Designing a minibinder for a Roseococcus lysozyme inhibitor domain

The target is a C-type lysozyme inhibitor domain-containing protein from unclassified Roseococcus.

Target sequence: MMKHVFAAMLVFGTASAAQAQQSCLGPDRLAVQYAQTRPGSGGTWNYVARIANSSMQPIRFDVRFQMVNAQPNRDIYSTQTLNSRTFREYILANGTAIVDGTRITGNTRLICR

Starting binder sequence: PIRYVDSAGNVYDEDGEYLFKLKPSDVKYATTVNIDGESYLYVINKNGKTYLLYLDPRRRRRQ

Computed backbone of the complex, before any changes:
């Protein structure tokens, strides 16, 4: 099976039923649009996600990231708010490995508040 | 010819021969991209060189 990179519109991979249980998640609401490995400071790589609110309402959420050999950025663990039709890039973590965006997205958890 | 990069940043040619290590400090801009279902790393180094590197963990494969 070839790897697929879903830079946008997928939050939790193929688990559509689990995502439907959170009212604020979806391609027309809160979602990860894409995720990338970028150069970081101190000789590390940053794992970055663009999270967008495509709905007509502000959305409050928590963001969590866990991946082996990655140091999560706990500065973003407070509850986030994205206004209607806005987006923000988040540094989710840093690490020593180059990681594709599908794996970054798959380790990103969005929690409706 | 396709060049390959592993998760540690080691870059190989299509025959699996080591070329160089890609370090974050050498990079001006890098992003992972998906092209036709395949993951690549697009890189612009600080020296101006650009690379499109296939993200393939099978670096020793010669068969």
């Amino acid at each position: 099976m070839m790897k697929h990179v879903f830079a946008a519109m997928l939050v939790f991979g193929t688990a559509s039923a689990a995502q439907a249980q959170q009212s604020c998640l979806g391609p027309d609401r809160l979602a990860v649009q894409y995720a990338q490995t970028r150069p970081g400071s101190g000789g590390t790589w940053n794992y970055v996600a663009r999270i967008a609110n495509s709905s007509m309402q502000p959305i409050r959420f928590d963001v969590r990231f866990q991946m082996v050999n990655a140091q999560p950025n706990r500065d973003i663990y407070s509850t986030q708010t994205l206004n209607s039709r806005t987006f923000r890039e988040y540094i989710l973590a840093n690490g020593t490995a180059i990681v594709d965006g599908t794996r970054i997205t798959g380790n990103t958890r969005l929690i409706c508040r | 010819p396709i060049r390959y990069v592993d998760s540690a940043g080691n870059v190989y040619d299509e025959d699996g021969e080591y070329l160089f290590k890609l370090k974050p400090s050498d990079v001006k801009y890098a992003t992972t991209v998906n092209i036709d279902g395949e993951s690549y790393l697009y890189v612009i180094n600080k020296n101006g060189k650009t690379y499109l590197l296939y993200l393939d963990p099978r670096r020793r494969r010669r068969q």

Every structure and outcome here is a computed view of the interface, not a laboratory measurement.

1. Q: The parent is the best design so far, here the starting binder. Which is predicted to bind more strongly, the parent or its P24F/L55I mutant? A: The parent, by a wide margin. The binder's P24 sits in a loop against target G43, T44 and W45, and its L55, also in a loop, rests on target D100. The mutant cannot be placed reliably on the target, and either edit could be responsible.

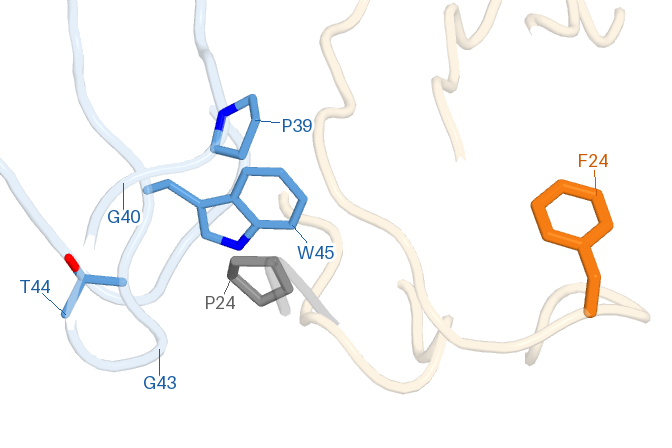
P24F laid onto the parent's pose near target P39, G43, T44 and W45, with the old side chain gray, the new one orange and the target's residues blue. In every panel, a dashed line is a polar contact in that particular model; some don't hold up in repeat predictions, and the text doesn't count them.

2. Q: Does D6R/A30Q/L55M strengthen or weaken the modelled complex? A: It weakens it greatly. Binder D6, in strand 1, grazes target I98, while A30, in strand 4, lightly meets target T37, R38, P39 and W45. Along with replacing L55, the edits reverse a charge and put a polar amide beside a partly nonpolar patch. No dependable pose emerges to separate their effects.

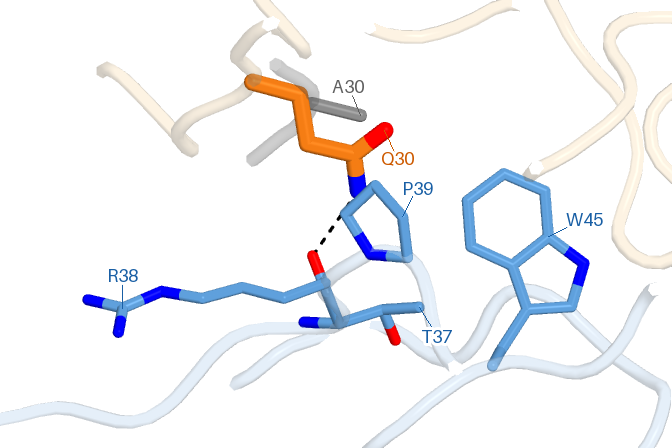
A30Q with target T37, R38, P39 and W45.

3. Q: Would the T32F mutant be preferred over the parent for engaging the target? A: No, the parent is predicted to bind better. Binder T32, in strand 4, skims target A35 to T37 and V99 to G101. The mutant's position is uncertain, but a large aromatic ring may be hard to fit between these two stretches.

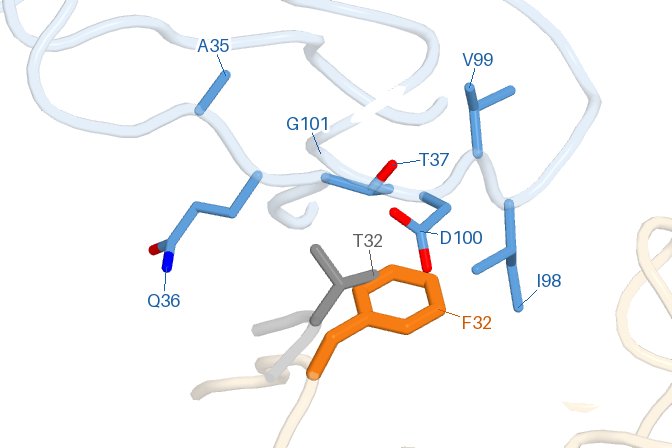
T32F with target A35 to T37 and I98 to G101.

4. Q: Would the S7V/A30Q mutant be expected to bind better or worse than the parent? A: Much worse. Binder S7, in strand 1, makes a backbone-to-backbone hydrogen bond with target I98. Valine could in principle keep that bond, but the mutant has no convincing placement. A30Q now appears in both this mutant and mutant 2, though never alone, so suspicion falls short of proof.

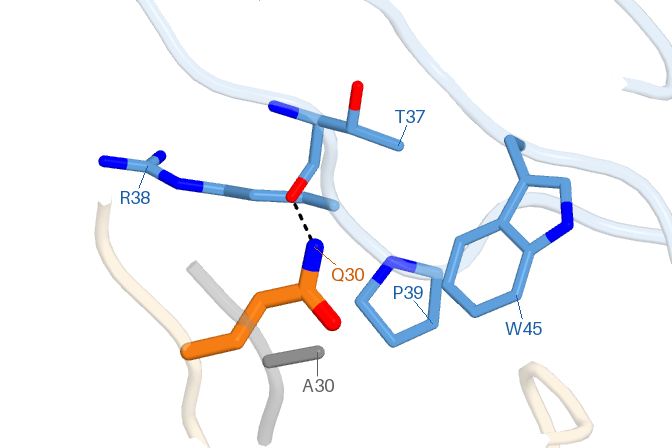
A30Q beside target T37 to P39 and W45.

5. Q: Which is predicted to bind more strongly, P24I/A30F/E38F or the parent? A: The parent, by far. Binder P24 and A30 both lie near target W45, whereas E38, in strand 5, has no lasting contact. All three become bulky hydrophobic residues, and the binding mode becomes uncertain. Adding nonpolar surface is evidently not enough in itself.

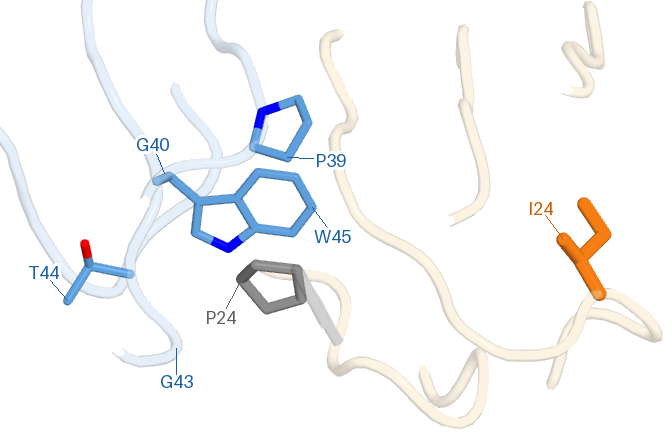
P24I laid onto the parent's pose, with target P39, G40 and G43 to W45.

6. Q: Does N34T strengthen or weaken the modelled complex? A: It does neither. Binder position 34, in strand 4, makes no consistent contact with the target as asparagine or as threonine. Exchanging small polar residues here seems to leave the interface with little to gain or lose.

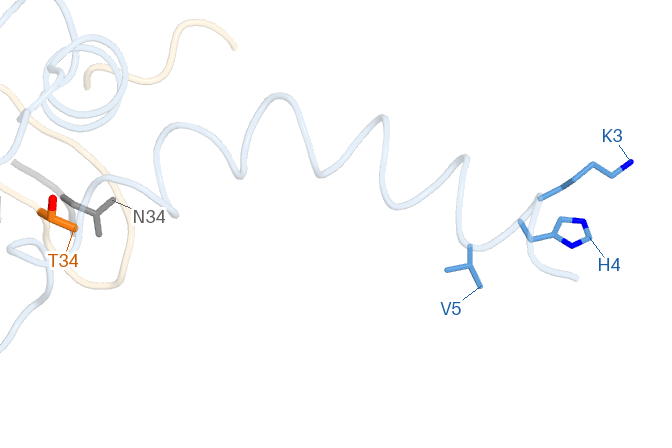
N34T with target K3, H4 and V5.

7. Q: Would the P24E mutant be preferred over the parent? A: No, its predicted binding is far poorer. This edit alone removes the binder proline that nestles against target G43, T44 and W45, and leaves no trustworthy pose. Proline offers a compact nonpolar ring and restrains the loop backbone. Losing that combination could also explain why mutants 1 and 5 fare badly despite their hydrophobic replacements.

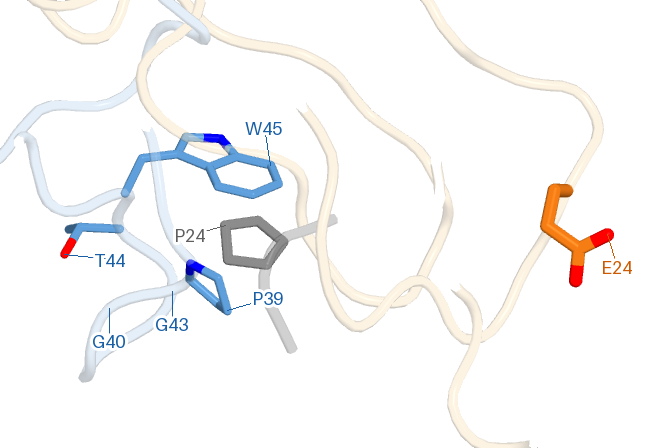
P24E laid onto the parent's pose, with target P39, G40 and G43 to W45.

8. Q: Would the S39K/L41Y mutant be expected to bind better or worse than the parent? A: Better, and it becomes the parent. Both edits are in binder strand 5. Where S39 hydrogen-bonds to target D100, K39 forms a salt bridge with it and a hydrogen bond to target T102. Binder Y41 keeps leucine's contact with target I98, and also leans on target T37 and hydrogen-bonds to its backbone. Both changes make chemical sense, and their shares of the gain are unknown.

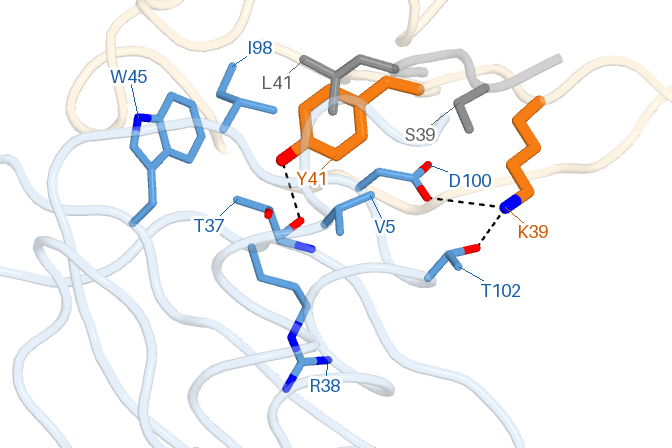
L41Y and S39K with target T37, R38, W45, I98, D100 and T102.

9. Q: Which is predicted to bind more strongly, V5I/A30Y/T32Q or the parent? A: The parent. The binder's contacts here are all faint: V5, in strand 1, with target I98, A30 with target Q36 to P39, and T32 with target Q36. Every edit enlarges a side chain, so crowding is plausible, but the pose is too uncertain to show it.

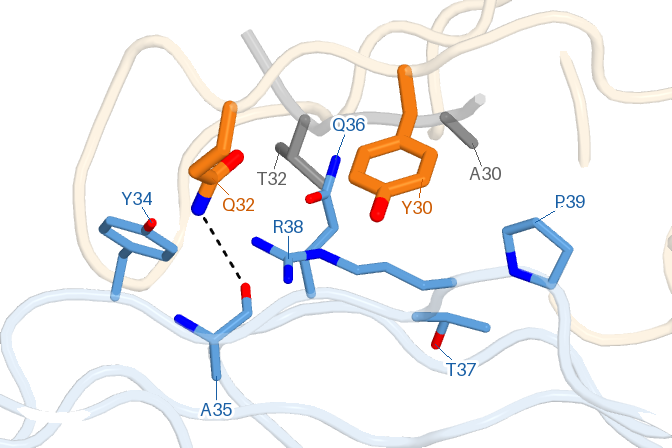
A30Y and T32Q with target Y34 to P39.

10. Q: Does S7T/Y41Q strengthen or weaken the modelled complex? A: It weakens it. Binder T7 keeps the backbone bond to target I98 and also rests against that residue, but Q41 holds none of tyrosine's contacts with target T37 and I98. The binder shifts and its K39 loses the salt bridge to target D100, while its Y40 and Y42 pick up contacts with target Q36 and T37, respectively. Removing the ring at 41 is the likelier cause, although it is not tested alone.

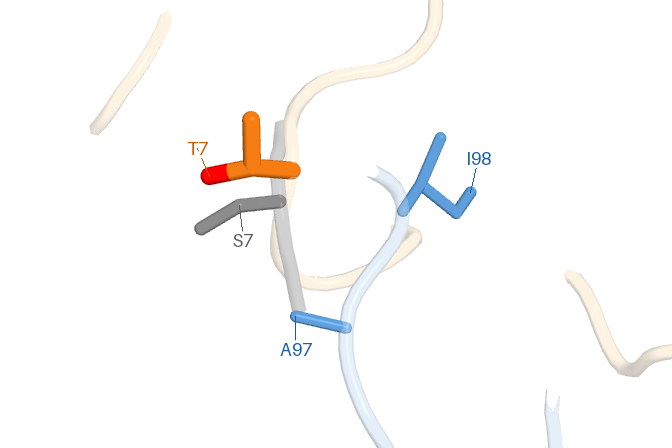
S7T with target A97 and I98.

11. Q: Would the S7L mutant be preferred over the parent? A: No, the parent is predicted to bind much better. Binder S7 lies close enough to target I98 for their backbones to hydrogen-bond, and with leucine no reliable pose is found. Since threonine keeps that bond in mutant 10, while the valine mutant also loses its pose, this position may need a small side chain with a hydroxyl.

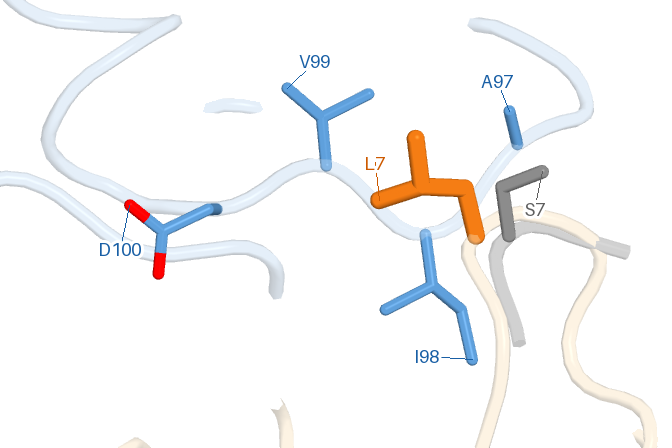
S7L laid onto the parent's pose, with target A97 to D100.

12. Q: Would the K23Y/P24M mutant be expected to bind better or worse than the parent? A: Far worse. In the binder's loop, K23 only brushes target W45, while P24 fits against target P39, G43, T44 and W45. The mutant has no credible placement. Its loss fits the other proline replacements, though K23Y may contribute.

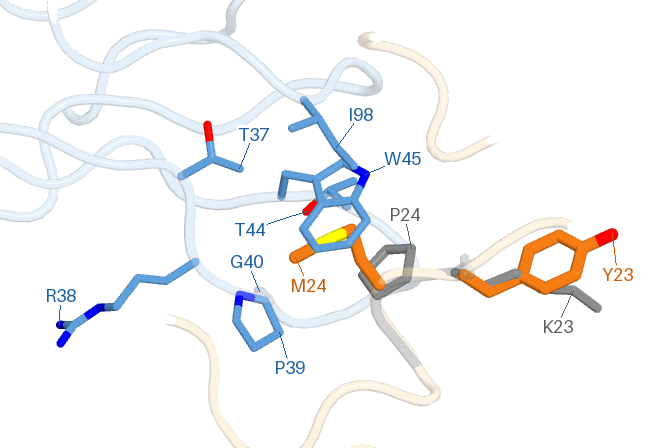
P24M and K23Y laid onto the parent's pose, with target T37 to G40, T44, W45 and I98.

13. Q: Which is predicted to bind more strongly, D6E or the parent? A: Neither; they look equivalent. Binder position 6 just grazes target I98 with either residue. Glutamate is longer but carries the same charge, and presumably offers a nonpolar isoleucine little that aspartate does not.

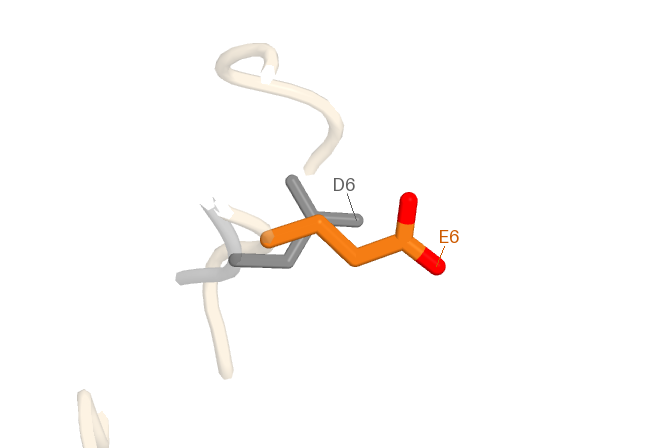
D6E, with no target residue near enough to be drawn.

14. Q: Does V27A/T31N/K39N strengthen or weaken the modelled complex? A: It weakens it. In the binder's loop, A27 still touches target P39 and W45, as valine does. However, N31, in strand 4, loses threonine's hydrogen bond to target Q36, and N39 loses lysine's links to target D100 and T102. Binder Y41 also leaves target I98, while Y42 gains a hydrogen bond to the backbone of target T37. The lost contacts probably outweigh that gain, but no single edit can be blamed.

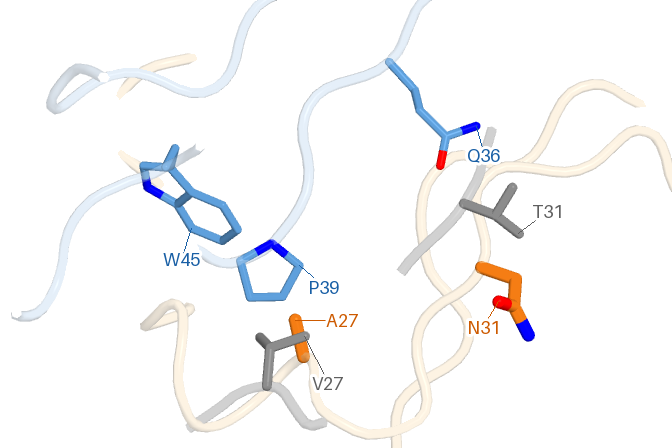
V27A and T31N with target Q36, P39 and W45.

15. Q: Would the S7T/A30M/K39H mutant be preferred over the parent? A: Yes, it is predicted to bind far better, and it becomes the parent. Binder M30 settles against target T37, P39 and W45, which alanine hardly reaches. T7 keeps the backbone bond to target I98, while H39 gives up lysine's contacts, so the salt bridge is dispensable here. Binder Y41 adds hydrogen bonds to target T37 and the V99 backbone, and binder L55 now meets target I98. Flexible, nonpolar methionine may fit where a polar amide or rigid ring does not, but these edits share the credit.

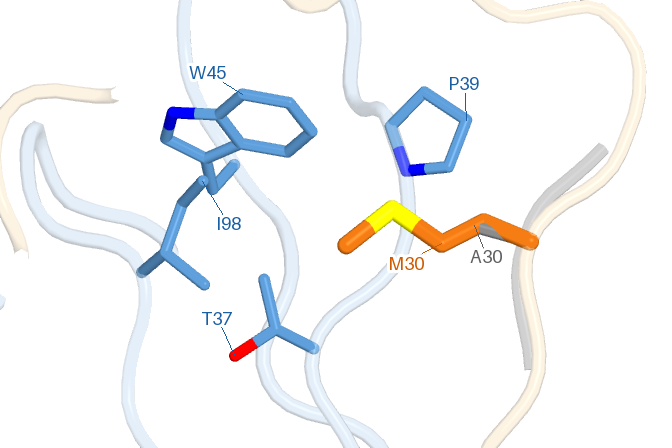
A30M with target T37, P39, W45 and I98.

16. Q: Would the D6Y mutant be expected to bind better or worse than the parent? A: Better, and it becomes the parent. Where aspartate scarcely reaches target I98, binder Y6 lies against it and hydrogen-bonds to its backbone. Binder M30 gains contact with target R38 and I98, while binder T7 loses its backbone bond to I98. Tyrosine's broad ring probably covers the isoleucine as neither acidic residue can.

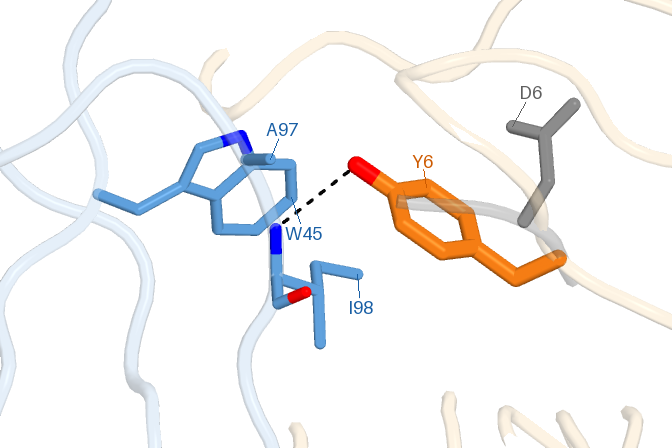
D6Y with target W45, A97 and I98.

17. Q: Which is predicted to bind more strongly, T7S or the parent? A: Neither; they come out about even, so T7 stays. With Y6 in place, binder position 7 has no persistent target contact as threonine or serine. This hints that S7T contributes little to mutant 15's gain, although the surroundings have since changed.

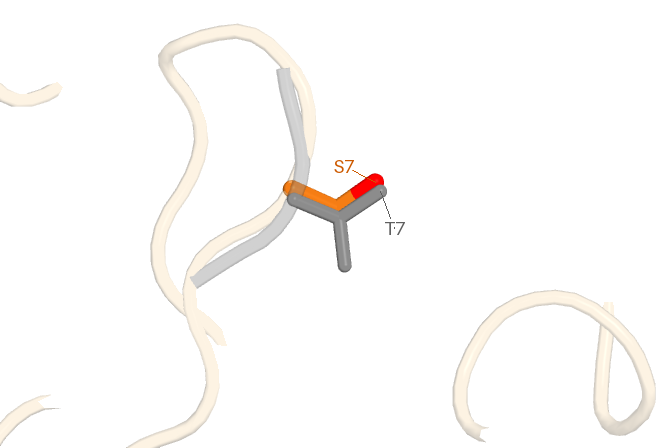
T7S, with no target residue near enough to be drawn.

The best design overall is mutant 16, which carries D6Y, S7T, A30M, K39H and L41Y. Its interface is modelled with confidence, and it is predicted to bind far better than the starting binder.

Final binder sequence: PIRYVYTAGNVYDEDGEYLFKLKPSDVKYMTTVNIDGEHYYYVINKNGKTYLLYLDPRRRRRQ

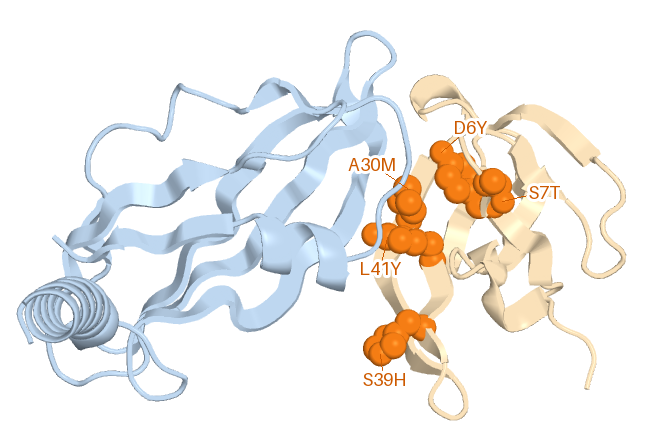
The final complex, with the target pale blue, the binder pale orange and the side chains that differ from the start as orange spheres.

Against this target, the predictions favor covering two nonpolar sites. Around target P39 and W45, they favor proline at binder position 24, supported by L22 and V27, and a flexible hydrophobic methionine at 30 that also reaches target I98. Around I98, they favor tyrosines at binder positions 6 and 41, which combine packing with hydrogen bonds to the target backbone, alongside binder L55. The binder's small polar T31 and T32 supply hydrogen bonds to target Q36, the latter through the backbone. Serine or threonine suits binder position 7, and a salt bridge from 39 to target D100 appears optional.

The predictions argue against replacing binder P24, or putting leucine at 7 or phenylalanine at 32. Less certainly, because these edits only appear alongside others, they also disfavor glutamine or an aromatic ring at 30, asparagine at 31 and glutamine at 41.